Side-chain replacements in a minibinder against CspA

The target was the bacterial cold shock-like protein CspA.

Target sequence: MANGVVKWFNNTKGYGFIAPEEGEDLFVHYSSIQIEGYRTLKGGQRVAFEIQNGEKGAHAINVSPAGESPPN

Starting binder sequence: SKEREYRSAILKILVEYLPMDETMELSRSKNLARDVRRIMRKNPGAVREVKRRLKRLQRRYGSSFIAEVLEAVKEAQ

Predicted structure:
Amino acid sequence: MANGVVKWFNNTKGYGFIAPEEGEDLFVHYSSIQIEGYRTLKGGQRVAFEIQNGEKGAHAINVSPAGESPPN
Amino acid sequence: SKEREYRSAILKILVEYLPMDETMELSRSKNLARDVRRIMRKNPGAVREVKRRLKRLQRRYGSSFIAEVLEAVKEAQ
């Protein structure tokens, strides 16, 4: 389980990138987001995830909100 | 690094105009300007708006890295 901050997420396109605490930026697709309802992220949002290496590079899976900051 | 930040800012612009596969390819590019030129030639309808937004980005950061990508977009016309 890793932690990081969303760099940006484009809601129309359904993907973005996460800056992990260590390592290279990670691709994230909306289908990998573990949030009830509309699966989206916001730039600056703290997240927890697993890193999966694939043919198209490393990406984040099982992405969920992290930290105890209240949702806004 | 600053180049990592600039790359991220450029990709944030490009995502609005390019298919996901091409944006993912650019995220792994070893020569961003060359690959942007190639990909923008496949997406000529986006060139005007991408150029305009990259000019604003370059004015903000004053980076030779961003300038190279902007020139590549101009050359894709």

All structures and binding effects described here were predicted by computation, and none was measured in a laboratory.

Modeling suggested that, with P19I+D21E+S27M, the binder lost affinity for the target. Binder D21, in helix 2, had formed a salt bridge with target K56, whereas the longer glutamate only grazed that lysine. Methionine at 27 kept the serine's contact with target F17 and also reached D25 and L26, while loop position 19 stayed at the fringe of target Y15. The lost salt bridge was a plausible cause, but the replacements could not be judged separately. The starting design remained the current lead.

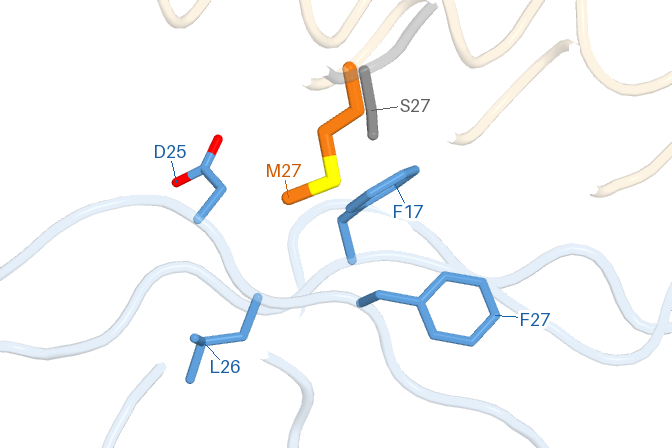
Binder replacement S27M, with the old side chain in gray, the new one in orange, and target F17, D25, L26 and F27 in blue. Here and below, any dashes link polar atoms that lie close in one sampled model; the description keeps to bonds found in a majority of the models.

The predicted grip of the E16D variant on the target tightened. At this position in helix 1, both glutamate and aspartate hydrogen-bonded to target N10. Aspartate carries the same charge on a side chain one carbon shorter, so it may have given up less freedom in making that bond. This variant became the current lead.

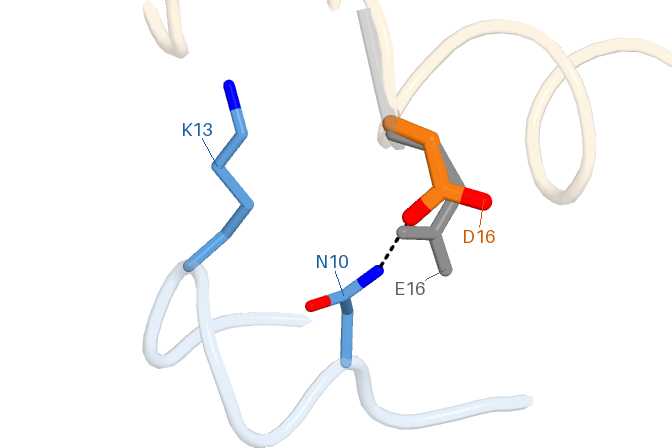
Binder E16D beside target N10 and K13.

K51Y, compared with the current lead, produced about the same computed binding. Position 51 lay in helix 4 of the binder, where neither lysine nor tyrosine made lasting contact with the target, which probably explained why exchanging a charge for an aromatic ring mattered so little. The current lead was unchanged.

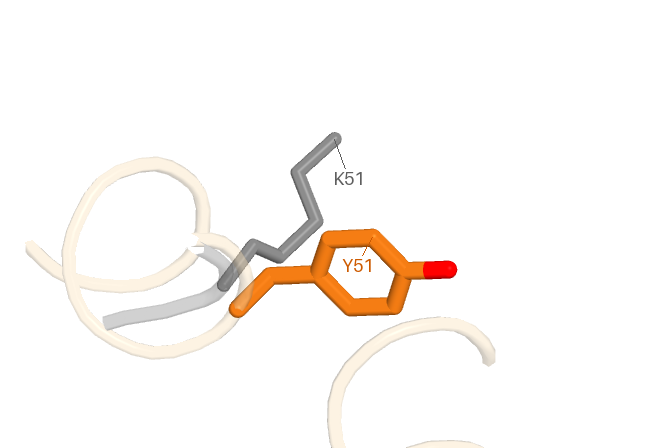
Binder K51Y, with no target residue near enough to draw.

With M24I+V50A+K51Y, the binder was predicted to gain affinity. In helix 2, isoleucine at 24 rested against target F27, as methionine had, while positions 50 and 51 in helix 4 had no sustained target contact before or after. A stiffer, branched hydrophobic side chain may have suited the aromatic ring. However, although K51Y alone had been neutral, M24I and V50A were never separated, so the gain belonged to the set. All three were carried forward.

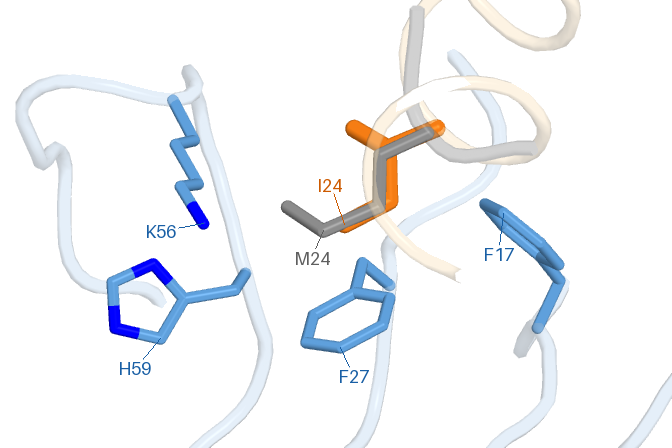
Binder M24I among target F17, F27, K56 and H59.

The modeled grip of the R28F variant loosened greatly. Binder R28, in helix 2, had hydrogen-bonded to the backbone of target K56 and leaned on G57. Phenylalanine lay along target K56, G57 and A58, but its ring could not supply that hydrogen bond, and the salt bridge from binder D21 to target K56 also disappeared. Nonpolar contact was apparently a poor substitute for polar bonds to this loop, and R28 was kept.

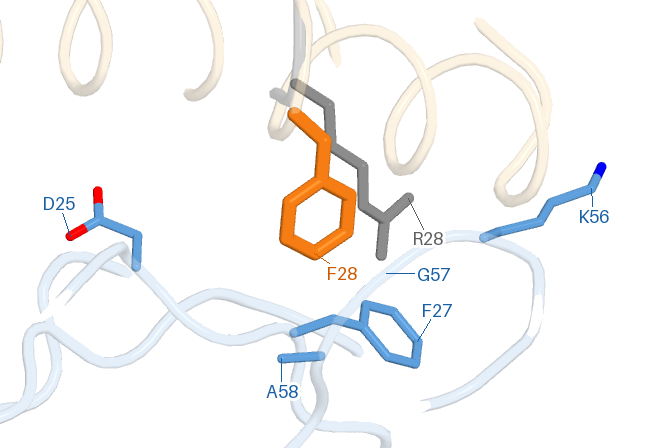
Binder R28F near target K56, G57 and A58.

R4Q+D21T+R28K produced looser predicted binding than the current lead and was set aside. Binder R4, in helix 1, had made a salt bridge with target D25 and a hydrogen bond to the G23 backbone, despite lying near the like charge of target K7. Glutamine merely brushed K7. Threonine at 21 gave up the salt bridge with target K56, although lysine at 28 preserved the bond to that residue's backbone. Either lost charge pair could have contributed.

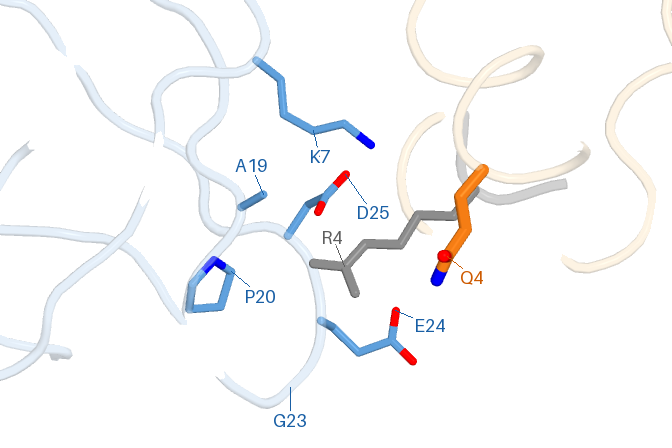
Binder R4Q with target K7, G23, E24 and D25.

Modeling suggested that the binder roughly retained its affinity upon V15A. The valine, in helix 1, had touched target W8, N10, K13 and Y15. Alanine kept only the packing against W8 and the backbone hydrogen bond to K13, so the wider reach of valine seemed dispensable. With nothing gained, the current lead kept V15.

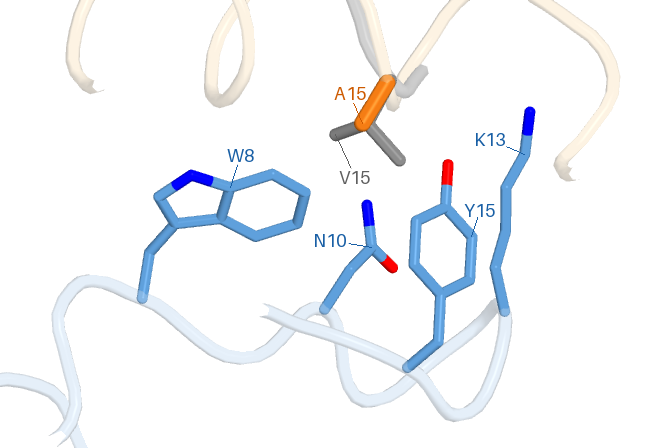
Binder V15A among target W8, N10, K13 and Y15.

The K12L variant's hold on the target weakened sharply in the prediction, and it was dropped. Binder K12, in helix 1, had lain against target W8, which leucine scarcely reached. The backbone hydrogen bond between binder S8 and target W8 vanished, as did the packing of binder V15 against target K13, although binder T23 gained contact with W8. Lysine has a long, unbranched hydrocarbon stem that can stretch along a ring, and leucine may have been the wrong shape to do the same.

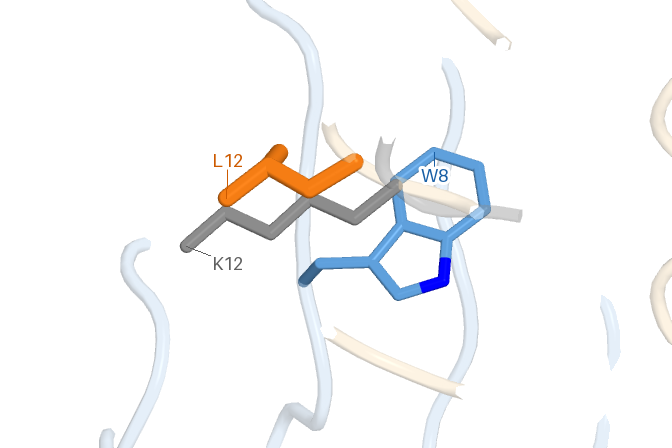
Binder K12L next to target W8.

S8R+L18A+I24V gave far looser computed binding than the current lead and was not kept. Binder S8, in helix 1, had touched target K7 and made a backbone hydrogen bond with W8. Loop residue L18 had made one with target K13, and I24 had rested on target F27. The variant could not be placed reliably on the target, so its contacts offered no explanation, though crowding by the much larger arginine was one possibility.

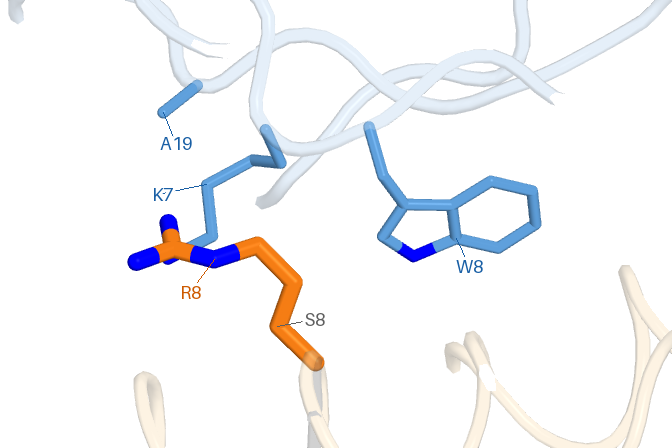
Binder S8R near target K7, W8 and A19, with the variant laid onto the earlier design's pose.

Upon L11W, the binder was predicted to lose much of its affinity. Leucine, in helix 1, had sat against target W8, and tryptophan touched both W8 and K7. Binder T23, I24 and S27 picked up new contacts, but binder R4 lost its bonds to target G23 and D25. The bulky ring seemed to have shifted the binder into a poorer arrangement, and L11 stayed.

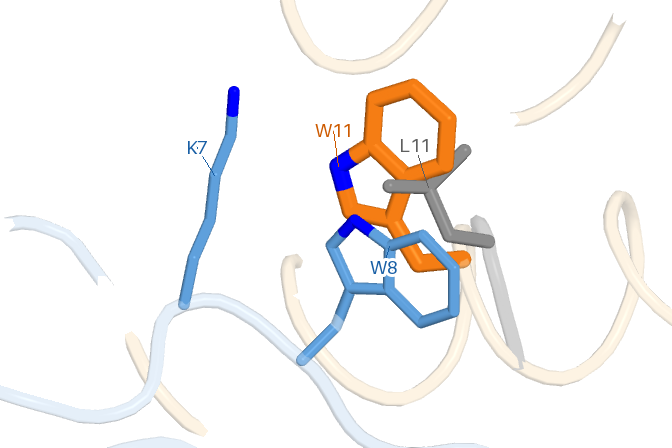
Binder L11W beside target K7 and W8, with the old binder laid onto the new pose.

The computed grip of the L11E variant also loosened greatly. Glutamate kept the contact with target W8, added a hydrogen bond to it and formed a salt bridge with target K7. Yet the hydrogen bonds from binder R4 to target G23 and from binder S8 to target W8 were lost. Stripping water from a carboxylate is costly, and the new bonds may not have repaid that cost. Both replacements at 11 pointed to a preference for a medium-sized hydrophobic residue, and leucine was retained.

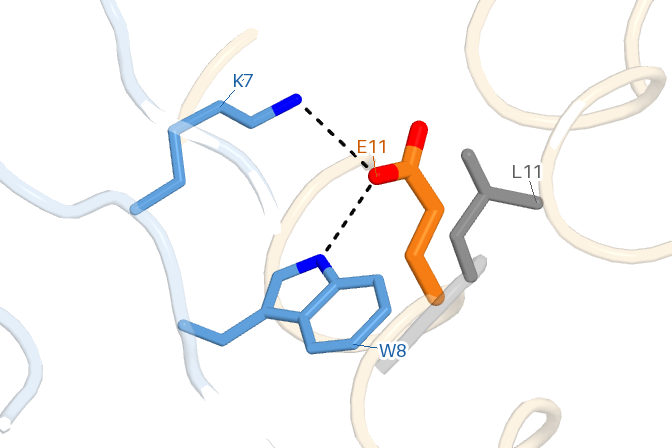
Binder L11E beside target K7 and W8.

L18Y produced weaker predicted binding than the current lead and was discarded. Leucine and tyrosine made the same backbone hydrogen bond with target K13, so the contacts did not explain the loss. The aromatic ring may have been awkward for the binder's own loop.

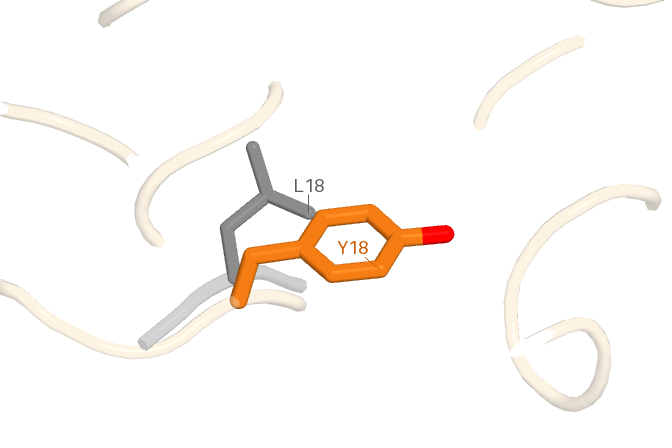
Binder L18Y, with no target residue close enough to show.

Modeling indicated a large loss of affinity with K12T, so lysine stayed. Threonine hardly met target W8, and as with leucine, binder S8 lost its bond to W8 and binder V15 its packing against target K13. A hydrophobic and a small polar replacement had thus fared alike, suggesting that lysine's reach, and perhaps its positive charge near the ring, was what mattered.

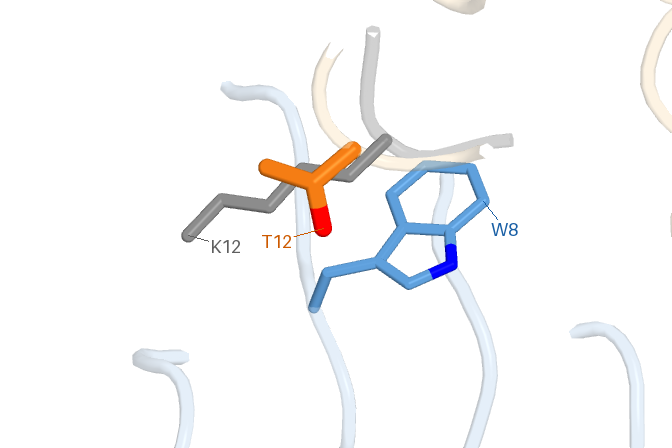
Binder K12T next to target W8.

The predicted grip of the E5N+K12I+D16S variant slackened severely, leaving the current lead in place. Along helix 1, E5 had only skimmed target K7, K12 had lain on target W8, and D16 had hydrogen-bonded to target N10. No dependable model of the new complex emerged. The result fitted the earlier sensitivity of position 12, although the other replacements may have added to it.

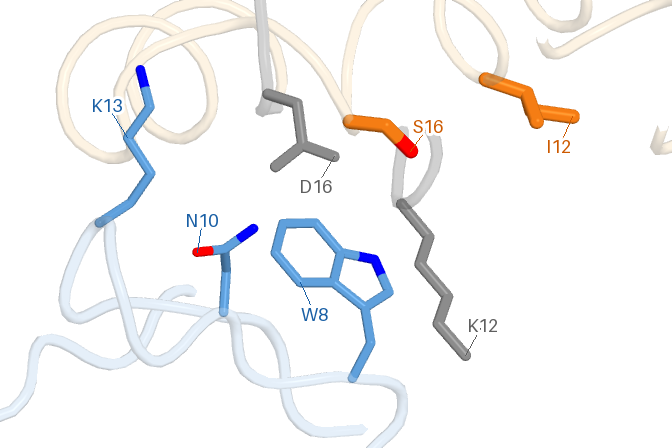
Binder K12I+D16S near target W8, N10 and K13, with the variant laid onto the earlier design's pose.

K12G+V15Q+M20W, compared with the current lead, produced much looser modeled binding and was rejected. Binder K12 and V15 had both touched target W8, while M20, in helix 2, had spanned target Y15 and F27. The variant's placement was too uncertain to read new contacts. Glycine removes the side chain and tends to destabilize helices, glutamine adds polarity, and tryptophan needs more room, so any of them could have been responsible.

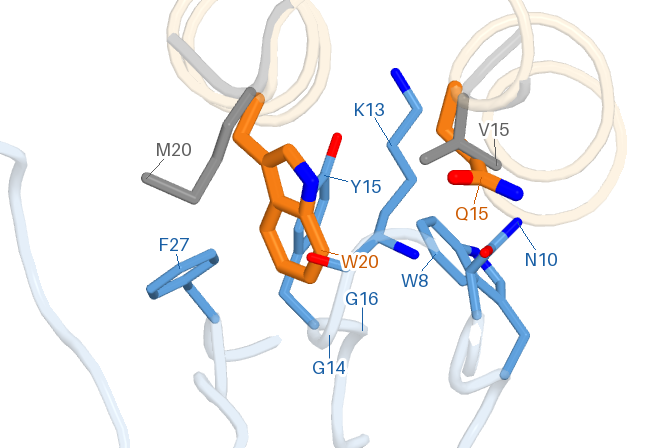
Binder V15Q+M20W near target W8, N10, K13, Y15 and F27, with the variant laid onto the earlier design's pose.

Modeling suggested that the binder gained affinity upon P19T. Both proline and threonine made only glancing contact with target Y15. Elsewhere, binder R4 no longer sat close to the like charge of target K7. Freeing the loop from proline's rigid ring may have let the helices settle and eased that repulsion, though the contacts at 19 itself gave no explanation. P19T joined the current lead.

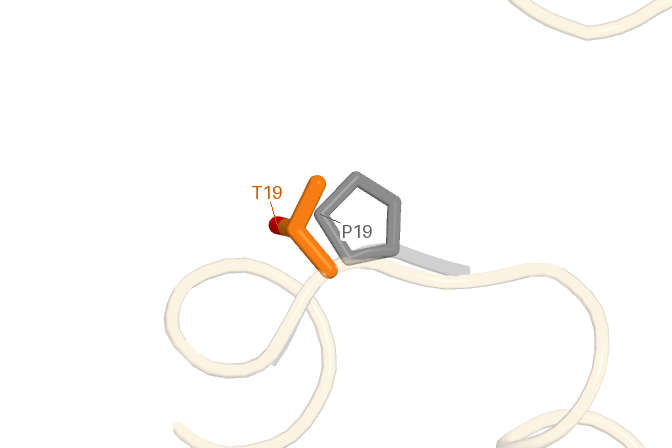
Binder P19T, with no target residue near enough to draw.

The computed grip of the L18Q variant neither tightened nor loosened appreciably. Glutamine preserved the backbone hydrogen bond with target K13, and binder V15 gained one to the same residue. A main-chain bond needs no particular side chain, which may explain the tolerance, although tyrosine had shown that it had limits. The current lead kept L18.

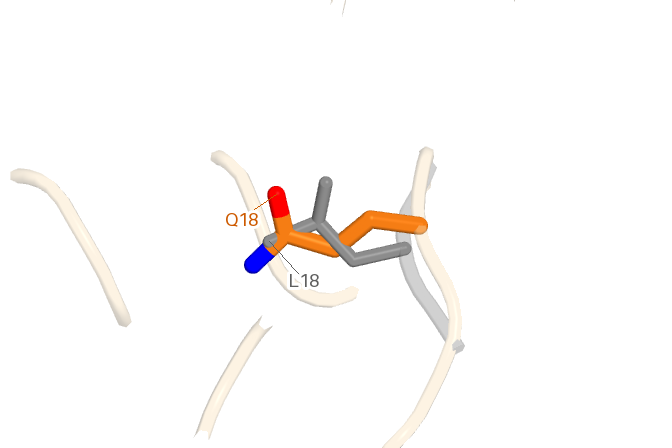
Binder L18Q, with no target residue close enough to show.

S27L produced far weaker predicted binding than the current lead and was not adopted. The small serine in helix 2 had nestled against target F17, and leucine touched both F17 and F27. Binder L11 meanwhile moved from target W8 to F17, and binder S8 gained a hydrogen bond to W8. Extra bulk at 27 probably displaced the binder, a reading consistent with the earlier loss in the variant containing S27M.

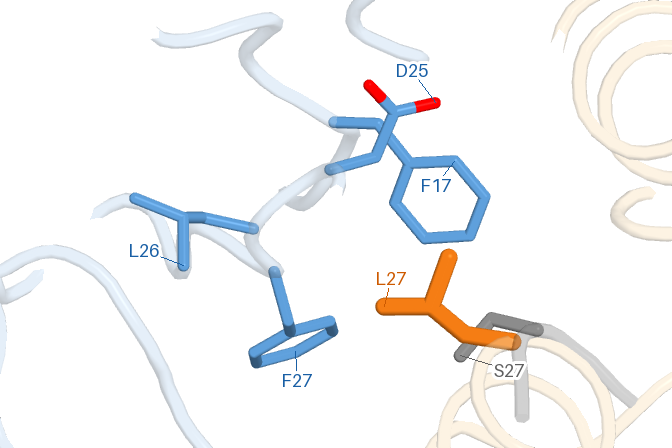
Binder S27L among target F17, D25, L26 and F27.

With R4N, the binder was expected to retain about the same affinity. In the current lead, R4 hydrogen-bonded to the backbone of target G23 and lay against E24 and D25. Asparagine instead hydrogen-bonded to target D25. One polar attachment to this acidic loop apparently served as well as another, and R4 remained.

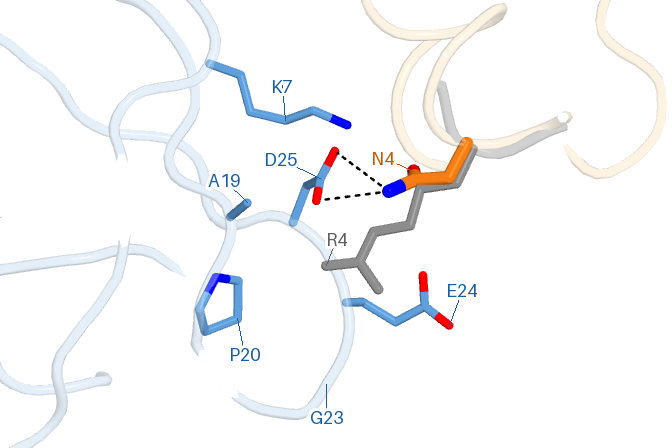
Binder R4N with target K7, G23, E24 and D25.

The best design overall carried E16D+P19T+M24I+V50A+K51Y. It was predicted to bind far more tightly than the starting design, and its interface was modeled with confidence.

Final binder sequence: SKEREYRSAILKILVDYLTMDETIELSRSKNLARDVRRIMRKNPGAVREAYRRLKRLQRRYGSSFIAEVLEAVKEAQ

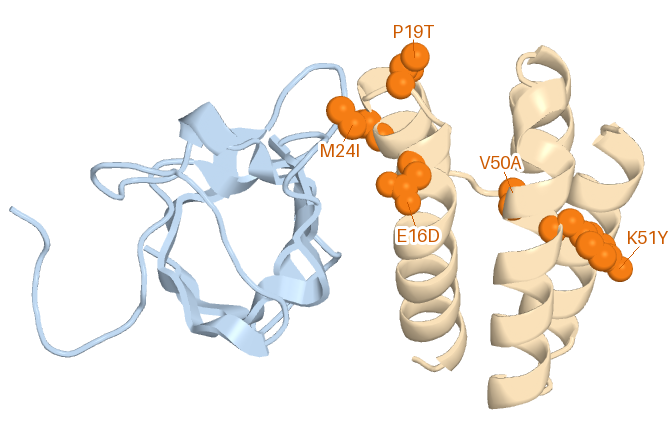
The whole final complex, with the target in pale blue, the binder in pale orange and the side chains that differ from the start as orange spheres.

Taken together, the predictions favored a binder whose first two helices covered the target's aromatic strand residues W8, Y15, F17 and F27 without crowding them. Around target W8, that meant a long lysine at binder position 12, a medium-sized hydrophobic leucine at 11, valine or alanine at 15, and the backbone bond from S8. Binder M20, T23, I24 and S27 covered the other rings, with a small residue preferred at 27. The individual needs of positions 8, 20, 23 and 24 were not isolated.

At the target's loops, the predictions favored polar partners: aspartate over glutamate at binder position 16 for target N10, D21 and R28 beside target K56, and arginine or asparagine at 4 near target D25. In the binder's own loop, they preferred threonine to proline at 19, and leucine or glutamine to tyrosine at 18. The replacements to avoid were shorter side chains at 12, a large ring or negative charge at 11, bulk at 27 and phenylalanine at 28. Several of these added contacts locally while disturbing others, so a replacement was best judged by its modeled effect on the whole interface.